The target is a CRM domain-containing protein from Betaproteobacteria.

Target sequence: MLTLTVLQRQNLKARAHALNPVVMIGNAGLTPSVLDEIRRALKSHELIKIRAGGERAEREVMLLEICETLDAAPVQHIGKILVVYQPQEDEPEKKPTKRKGKPLTKKQMGSSSR

Starting minibinder sequence: QDELERFERRHREFRREARRRGPSRRLKRRVRRYLIELLRIIRQRKLFESRSLRILRAYLRLLQEIRQALAAQ

Here is the predicted structure of the unmutated complex.
Amino acid sequence: MLTLTVLQRQNLKARAHALNPVVMIGNAGLTPSVLDEIRRALKSHELIKIRAGGERAEREVMLLEICETLDAAPVQHIGKILVVYQPQEDEPEKKPTKRKGKPLTKKQMGSSSR
Amino acid sequence: QDELERFERRHREFRREARRRGPSRRLKRRVRRYLIELLRIIRQRKLFESRSLRILRAYLRLLQEIRQALAAQ
């Protein structure tokens, strides 16, 4: 199970706000099939929402079981939604290059807004 | 702190029961009940220290092992 700093957790909660659940845990609970589905989702998205039923205490245990089993971090538990984060070390996709001499994209935004 | 020692002792008892009598749905429910109570105490008392987390992980691993063994039957 990974641990998060306060700042990391707050950032992840904000990022998760707009997400839709990508995995549903049914009455059978954390079956091997469900755990495999969660594992695949984390590899694709790193930060996911999971919808789960049952009582709150049961969902809280499921959240911790998921994170211990998959070496992931629990981010949030609100209502029937569990938020889980697993950083991936592989370069995500688009910027695999080592662009030496990367062009200066300016963002010298001398904007007066603060 | 004395409460954490109680949870450590009960965890050893649960593992001994699992070895002696094998896993069962009843054992799984009892382990889960104690895990829920441990979580409640950790949050209520703000015991987010390494010892508390170590005990918590021990209960989670035991619960996982019982679940796997029942699935193999």

Every structure and outcome here is a computational prediction, and none has been confirmed by experiment.

## Trial 1: R43F/L60Y

R43, on the binder's second helix, forms a salt bridge with target E60 but also sits near the like-charged target R56. L60, on the third helix, rests against target L64 and E65. Both become aromatic.

Next to the starting design, R43F/L60Y is predicted to bind far worse. The variant has no reliable placement on the target. The lost salt bridge or crowding by the rings could be responsible, but the two substitutions can't be separated.

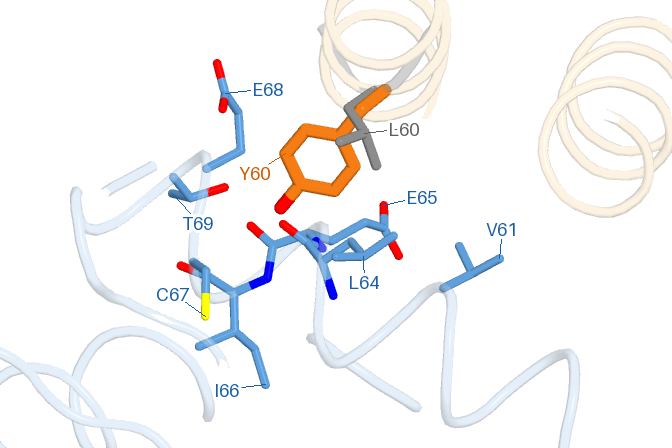
L60Y overlaid on the earlier pose near target L64, E65 and E68, with the old side chain gray, the new one orange and target residues blue. These views use one predicted model apiece and draw its polar contacts as dashes; some don't hold up in repeat predictions, and the text doesn't count them.

## Trial 2: I36F/L56P

Binder I36, on helix 2, lies against target A57 and V61. Binder L56, on helix 3, only grazes target L64.

Benchmarked against the working design, still the starting sequence, I36F/L56P ranks far lower for predicted binding. No clear bound arrangement emerges. Proline tends to break helices, and phenylalanine may be too large for isoleucine's spot, so either could be at fault.

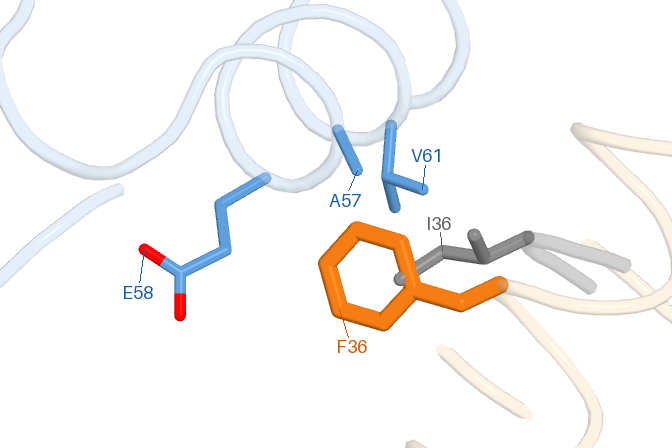
I36F overlaid on the earlier pose, with target A57, E58 and V61.

## Trial 3: R21V

R21 sits on the binder's first helix and has no lasting contact with the target.

With R21V, predicted binding deteriorates versus the working design. Valine makes no lasting contact either, so the interface doesn't explain the loss.

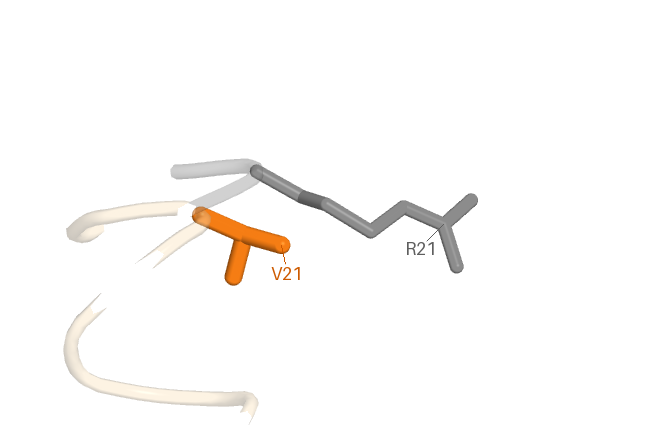
R21V, with no target residue near enough to draw.

## Trial 4: L39K/R67E

Binder L39, on helix 2, nestles against target V61 and L64. Binder R67, on helix 3, forms a salt bridge with target E65.

L39K/R67E is predicted to make the binder far less sticky toward the target. Its position becomes uncertain. Both substitutions are plausible culprits: one puts a charge against a hydrophobic patch, and the other turns attraction to E65 into repulsion.

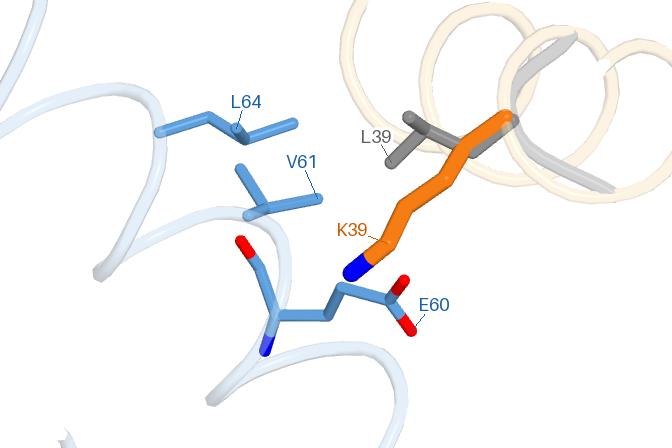
L39K overlaid on the earlier pose, with target E60, V61 and L64.

## Trial 5: R43Y/L63M

Tyrosine replaces binder R43, the partner of target E60. Methionine replaces binder L63, which leans on target E65 from helix 3.

Next to the working design, R43Y/L63M is expected to bind worse. The complex is too uncertain to read new contacts from. Both variants with a ring at position 43 have lost ground, though each carries another substitution that could account for it.

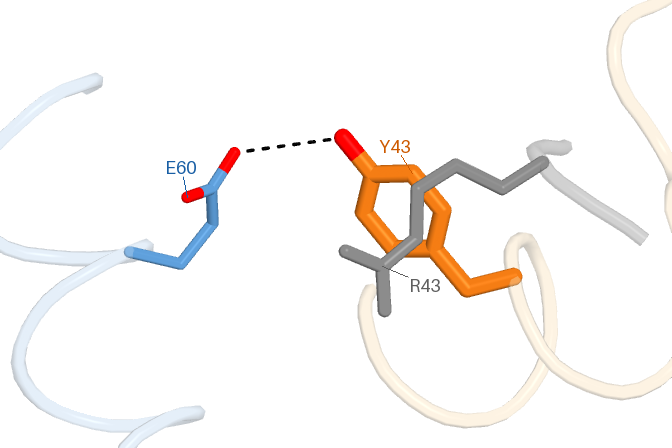
R43Y beside target E60.

## Trial 6: I36V

This substitution trims one carbon from binder I36, which touches target A57 and V61.

Against the working design, I36V ranks lower for predicted binding. The binder no longer settles into a clear position, suggesting that this version of the interface depends on isoleucine's extra reach.

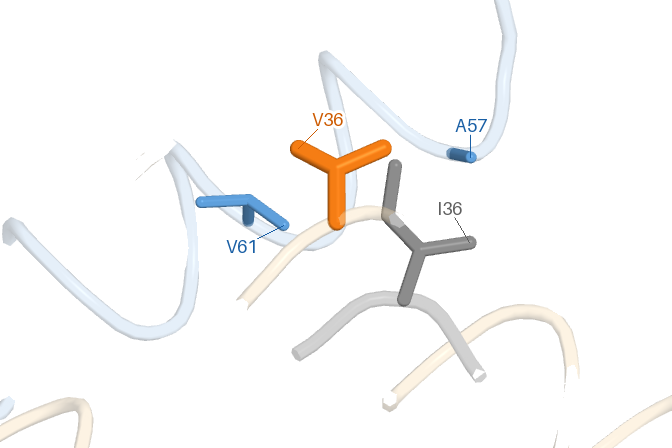
I36V beside target A57 and V61.

## Trial 7: R67N

Binder R67, the salt-bridge partner of target E65, becomes a shorter, neutral asparagine.

With R67N, computed binding falls versus the working design. N67 hydrogen-bonds to E65, and binder Q64 picks up target T69, while binder L60 loses its contact with E65. A neutral hydrogen bond is probably an incomplete replacement for the charge pair.

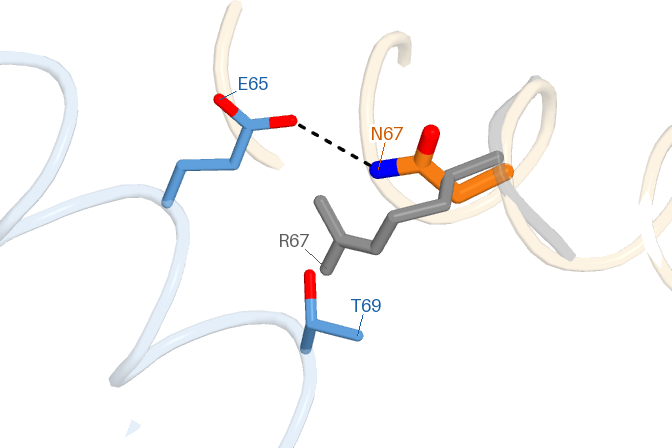
R67N near target E65 and T69, with the old binder overlaid on the new pose.

## Trial 8: R43A

Alanine at binder position 43 removes both the attraction to target E60 and the repulsion from target R56.

R43A leaves the binder less sticky in the prediction. A43 has no steady hold on the target. Relieving the repulsion apparently doesn't make up for giving away the salt bridge.

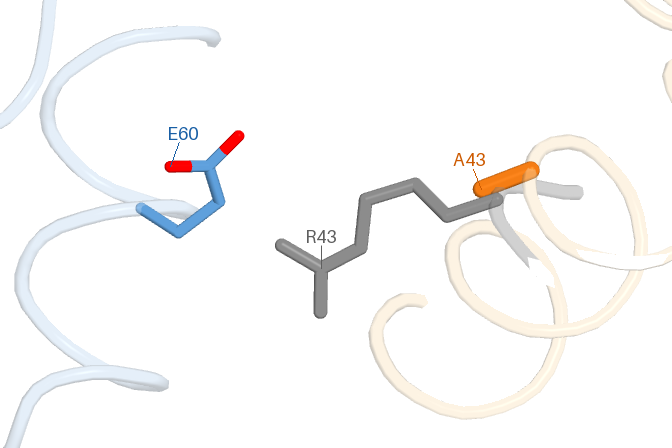
R43A beside target E60.

## Trial 9: R43E

The same binder arginine, near target E60 and R56, now has its charge reversed.

Next to the working design, R43E is predicted to bind better, and it is carried forward. E43 itself only brushes target R56, but contacts shift around it. Binder R40 gains a salt bridge with target E55, binder R32 meets target V61, and binder L39 leaves target L64.

Since alanine didn't help, the gain probably takes more than removing arginine. A negative charge near R56 may favor a seating of helix 2 that lets R40 reach E55.

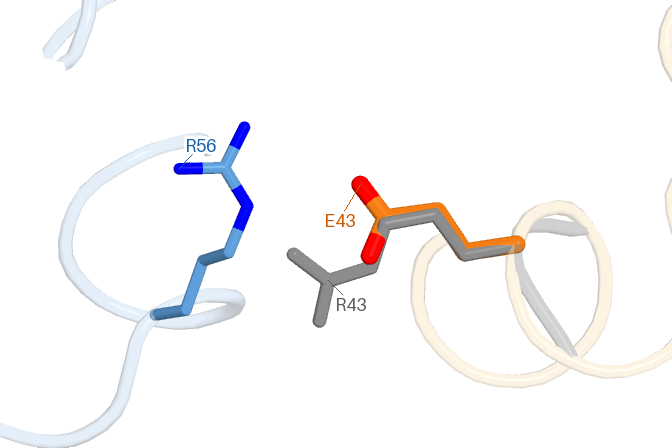
R43E near target R56, with the old binder overlaid on the new pose.

## Trial 10: R40N

Binder R40, on helix 2, now pairs with E55 in a target loop. Asparagine takes its place.

Benchmarked against the working design, R40N ranks lower for predicted binding. The salt bridge disappears, and N40 just skims target A57. Binder L39 regains target L64, while binder R32 loses a contact with target E65. As at position 67, a long, positive side chain seems to serve a target glutamate better than a short amide does.

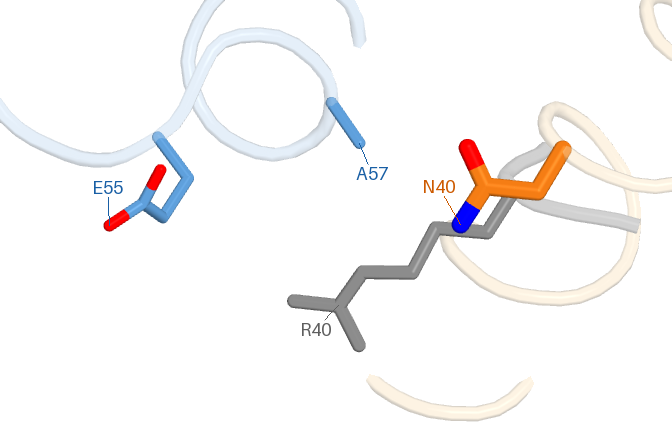
R40N with target E55 and A57.

## Trial 11: L38F/Q64A

Binder L38, on helix 2, has no persistent target contact. Binder Q64, on helix 3, lies against target E68.

With L38F/Q64A, predicted binding improves greatly over the working design, and both substitutions are kept. F38 still makes no persistent contact, and A64 lightly touches target E68 and T69. Binder L56 now presses on target L64 and binder L60 reaches target E68, while binder R32 lets go of target V61.

The small, helix-friendly alanine may let helix 3 sit closer, and phenylalanine may adjust the binder's own packing. Neither is tested alone, so the credit belongs to the pair.

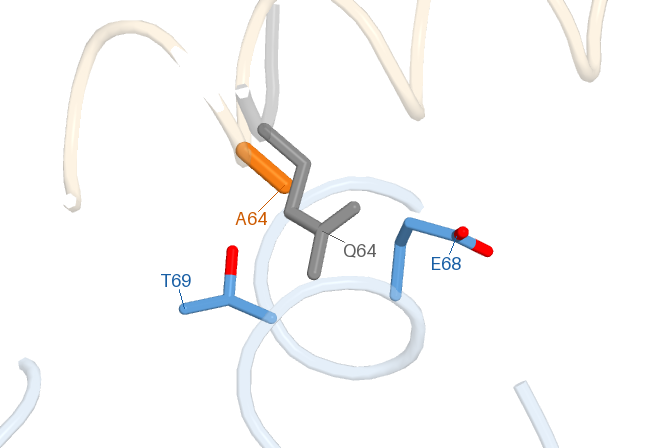
Q64A beside target E68 and T69.

## Trial 12: R57M/L60Y

Both positions are on the binder's third helix. R57 forms a salt bridge with target E68, and L60 fits against target L64, E65 and E68.

R57M/L60Y is predicted to render the binder far less sticky. No dependable docking remains. Tyrosine at position 60 has now appeared in two large losses, which suggests it is too bulky here, although the missing salt bridge could also matter.

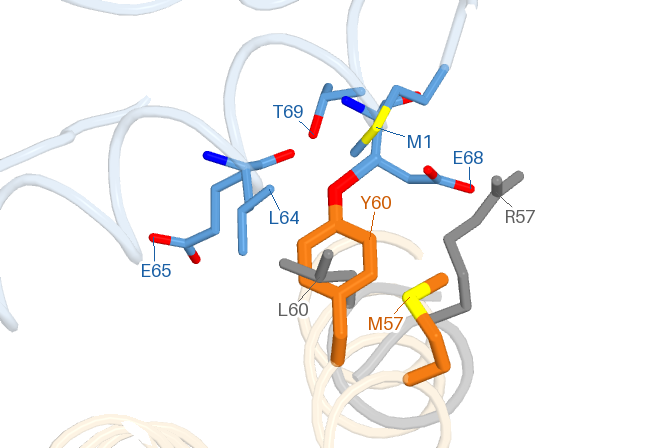
R57M/L60Y with target M1, L64, E65, E68 and T69.

## Trial 13: K28Y

K28, on the binder's second helix, makes no consistent contact with the target. It becomes a tyrosine.

Next to the working design, K28Y is expected to bind better, and it is kept. Y28 both lies against target E65 and hydrogen-bonds to it. Tyrosine likely suits this spot because its ring can cover the glutamate's carbon stem while its hydroxyl offers a polar partner.

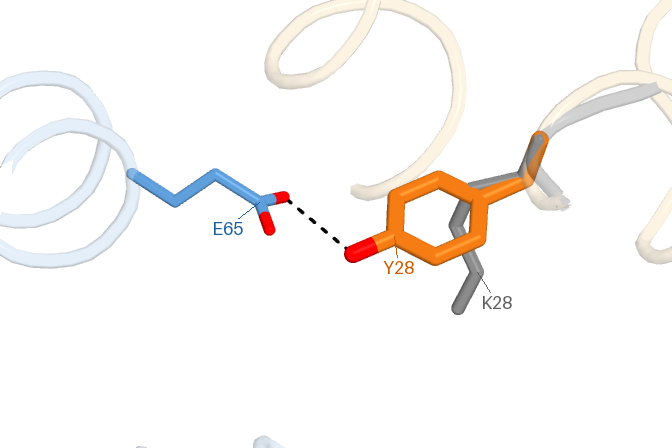
K28Y near target E65, with the old binder overlaid on the new pose.

## Trial 14: I36V/A58R

Binder I36 now touches target A57, E58 and V61. Binder A58, on helix 3, has no regular target partner.

I36V/A58R ranks about equally with the working design for predicted binding and is not adopted. V36 keeps the same neighbors, and R58 finds no steady partner. I36V alone was harmful in trial 6, so the remodelled interface may be more forgiving, though compensation by A58R can't be excluded.

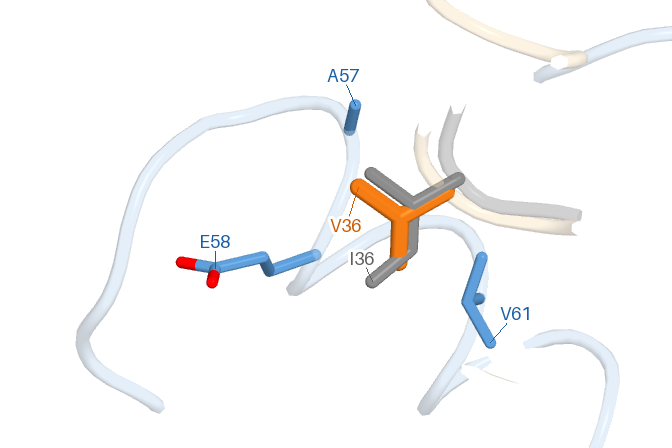
I36V with target A57, E58 and V61.

## Trial 15: R25A/L60A

Binder R25, on helix 2, has no stable target contact, while binder L60 rests on target L64 and E65. Both shrink to alanine.

With R25A/L60A, predicted binding holds roughly steady, and the working design stays as it is. A60 retains only target L64, and binder I36 loses target A57. Meanwhile, binder R57 meets target M1, binder R61 forms a salt bridge with target E68, and binder A64 settles against E68 too. These gains may offset the losses, and position 60 seems to accept shrinking more readily than growing.

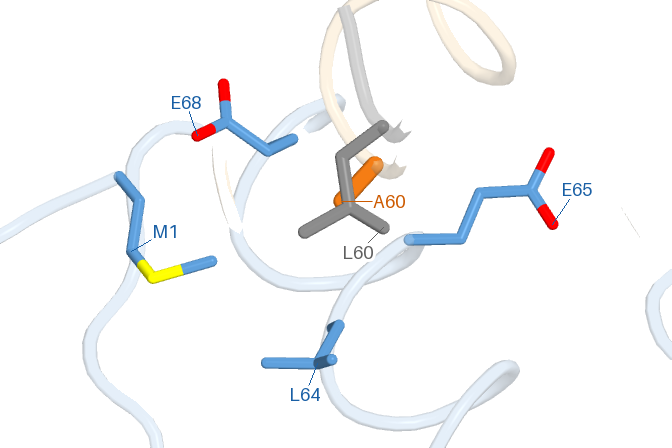
L60A with target M1, L64, E65 and E68.

## Trial 16: L56M

Binder L56, which sits against target L64, becomes a more flexible methionine.

L56M makes the binder no more or less sticky in the prediction, and it is not carried forward. M56 keeps the contact with L64, which suggests that either medium-sized hydrophobic side chain can do this job.

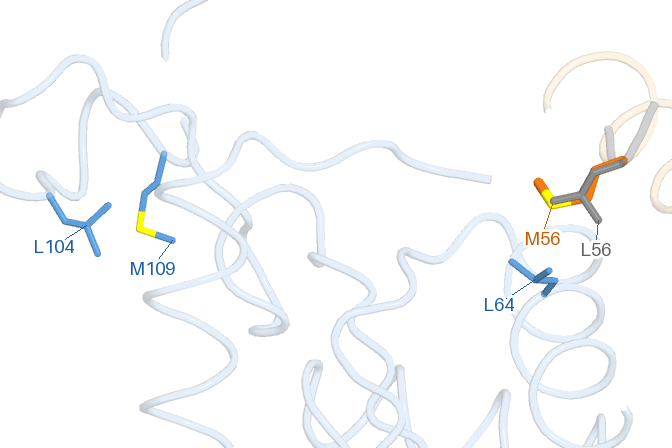
L56M with target L64, L104 and M109.

## What this target wants

The best design is the one from trial 13, carrying K28Y/L38F/R43E/Q64A. It is predicted to bind far better than the start, with a confidently modelled interface.

Final sequence: QDELERFERRHREFRREARRRGPSRRLYRRVRRYLIEFLRIIEQRKLFESRSLRILRAYLRLLAEIRQALAAQ

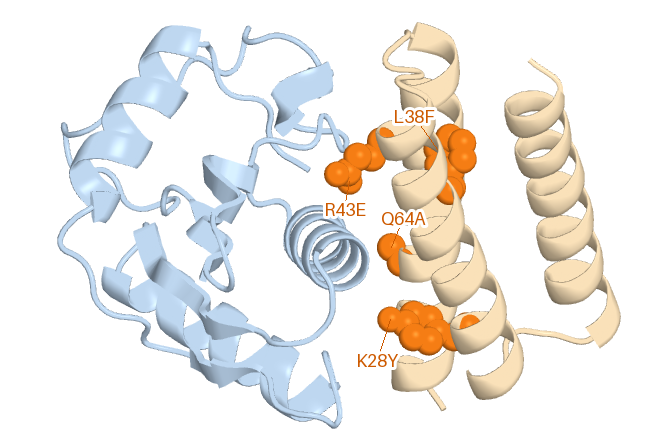
The final complex, with the target pale blue, the binder pale orange and the side chains of K28Y/L38F/R43E/Q64A as orange spheres.

The predictions favor moderately sized hydrophobic side chains along the target helix that carries V61 and L64. From binder helix 2, L35 and I36 cover target V61, and L39 rests on target E60. From helix 3, L56 and L60 cover target L64, and L63 leans on target E65.

Around that center, they favor long side chains that complement the target's glutamates. Binder R40 pairs with target E55, while binder Y28 and R67 share target E65. R67 also lies against target L30 and L35 and hydrogen-bonds to the L30 backbone. Positive charge isn't preferred everywhere, however: at binder position 43, near target R56, glutamate does best of the residues tried. Binder F38 and A64 are favored as a pair.

The predictions argue against shortening binder R40 or R67 to asparagine, against alanine at 43 and, for unclear reasons, against valine at 21. With less certainty, because these come from paired substitutions, they also disfavor aromatic rings at binder positions 36, 43 and 60, lysine at 39, glutamate at 67 and proline within helix 3.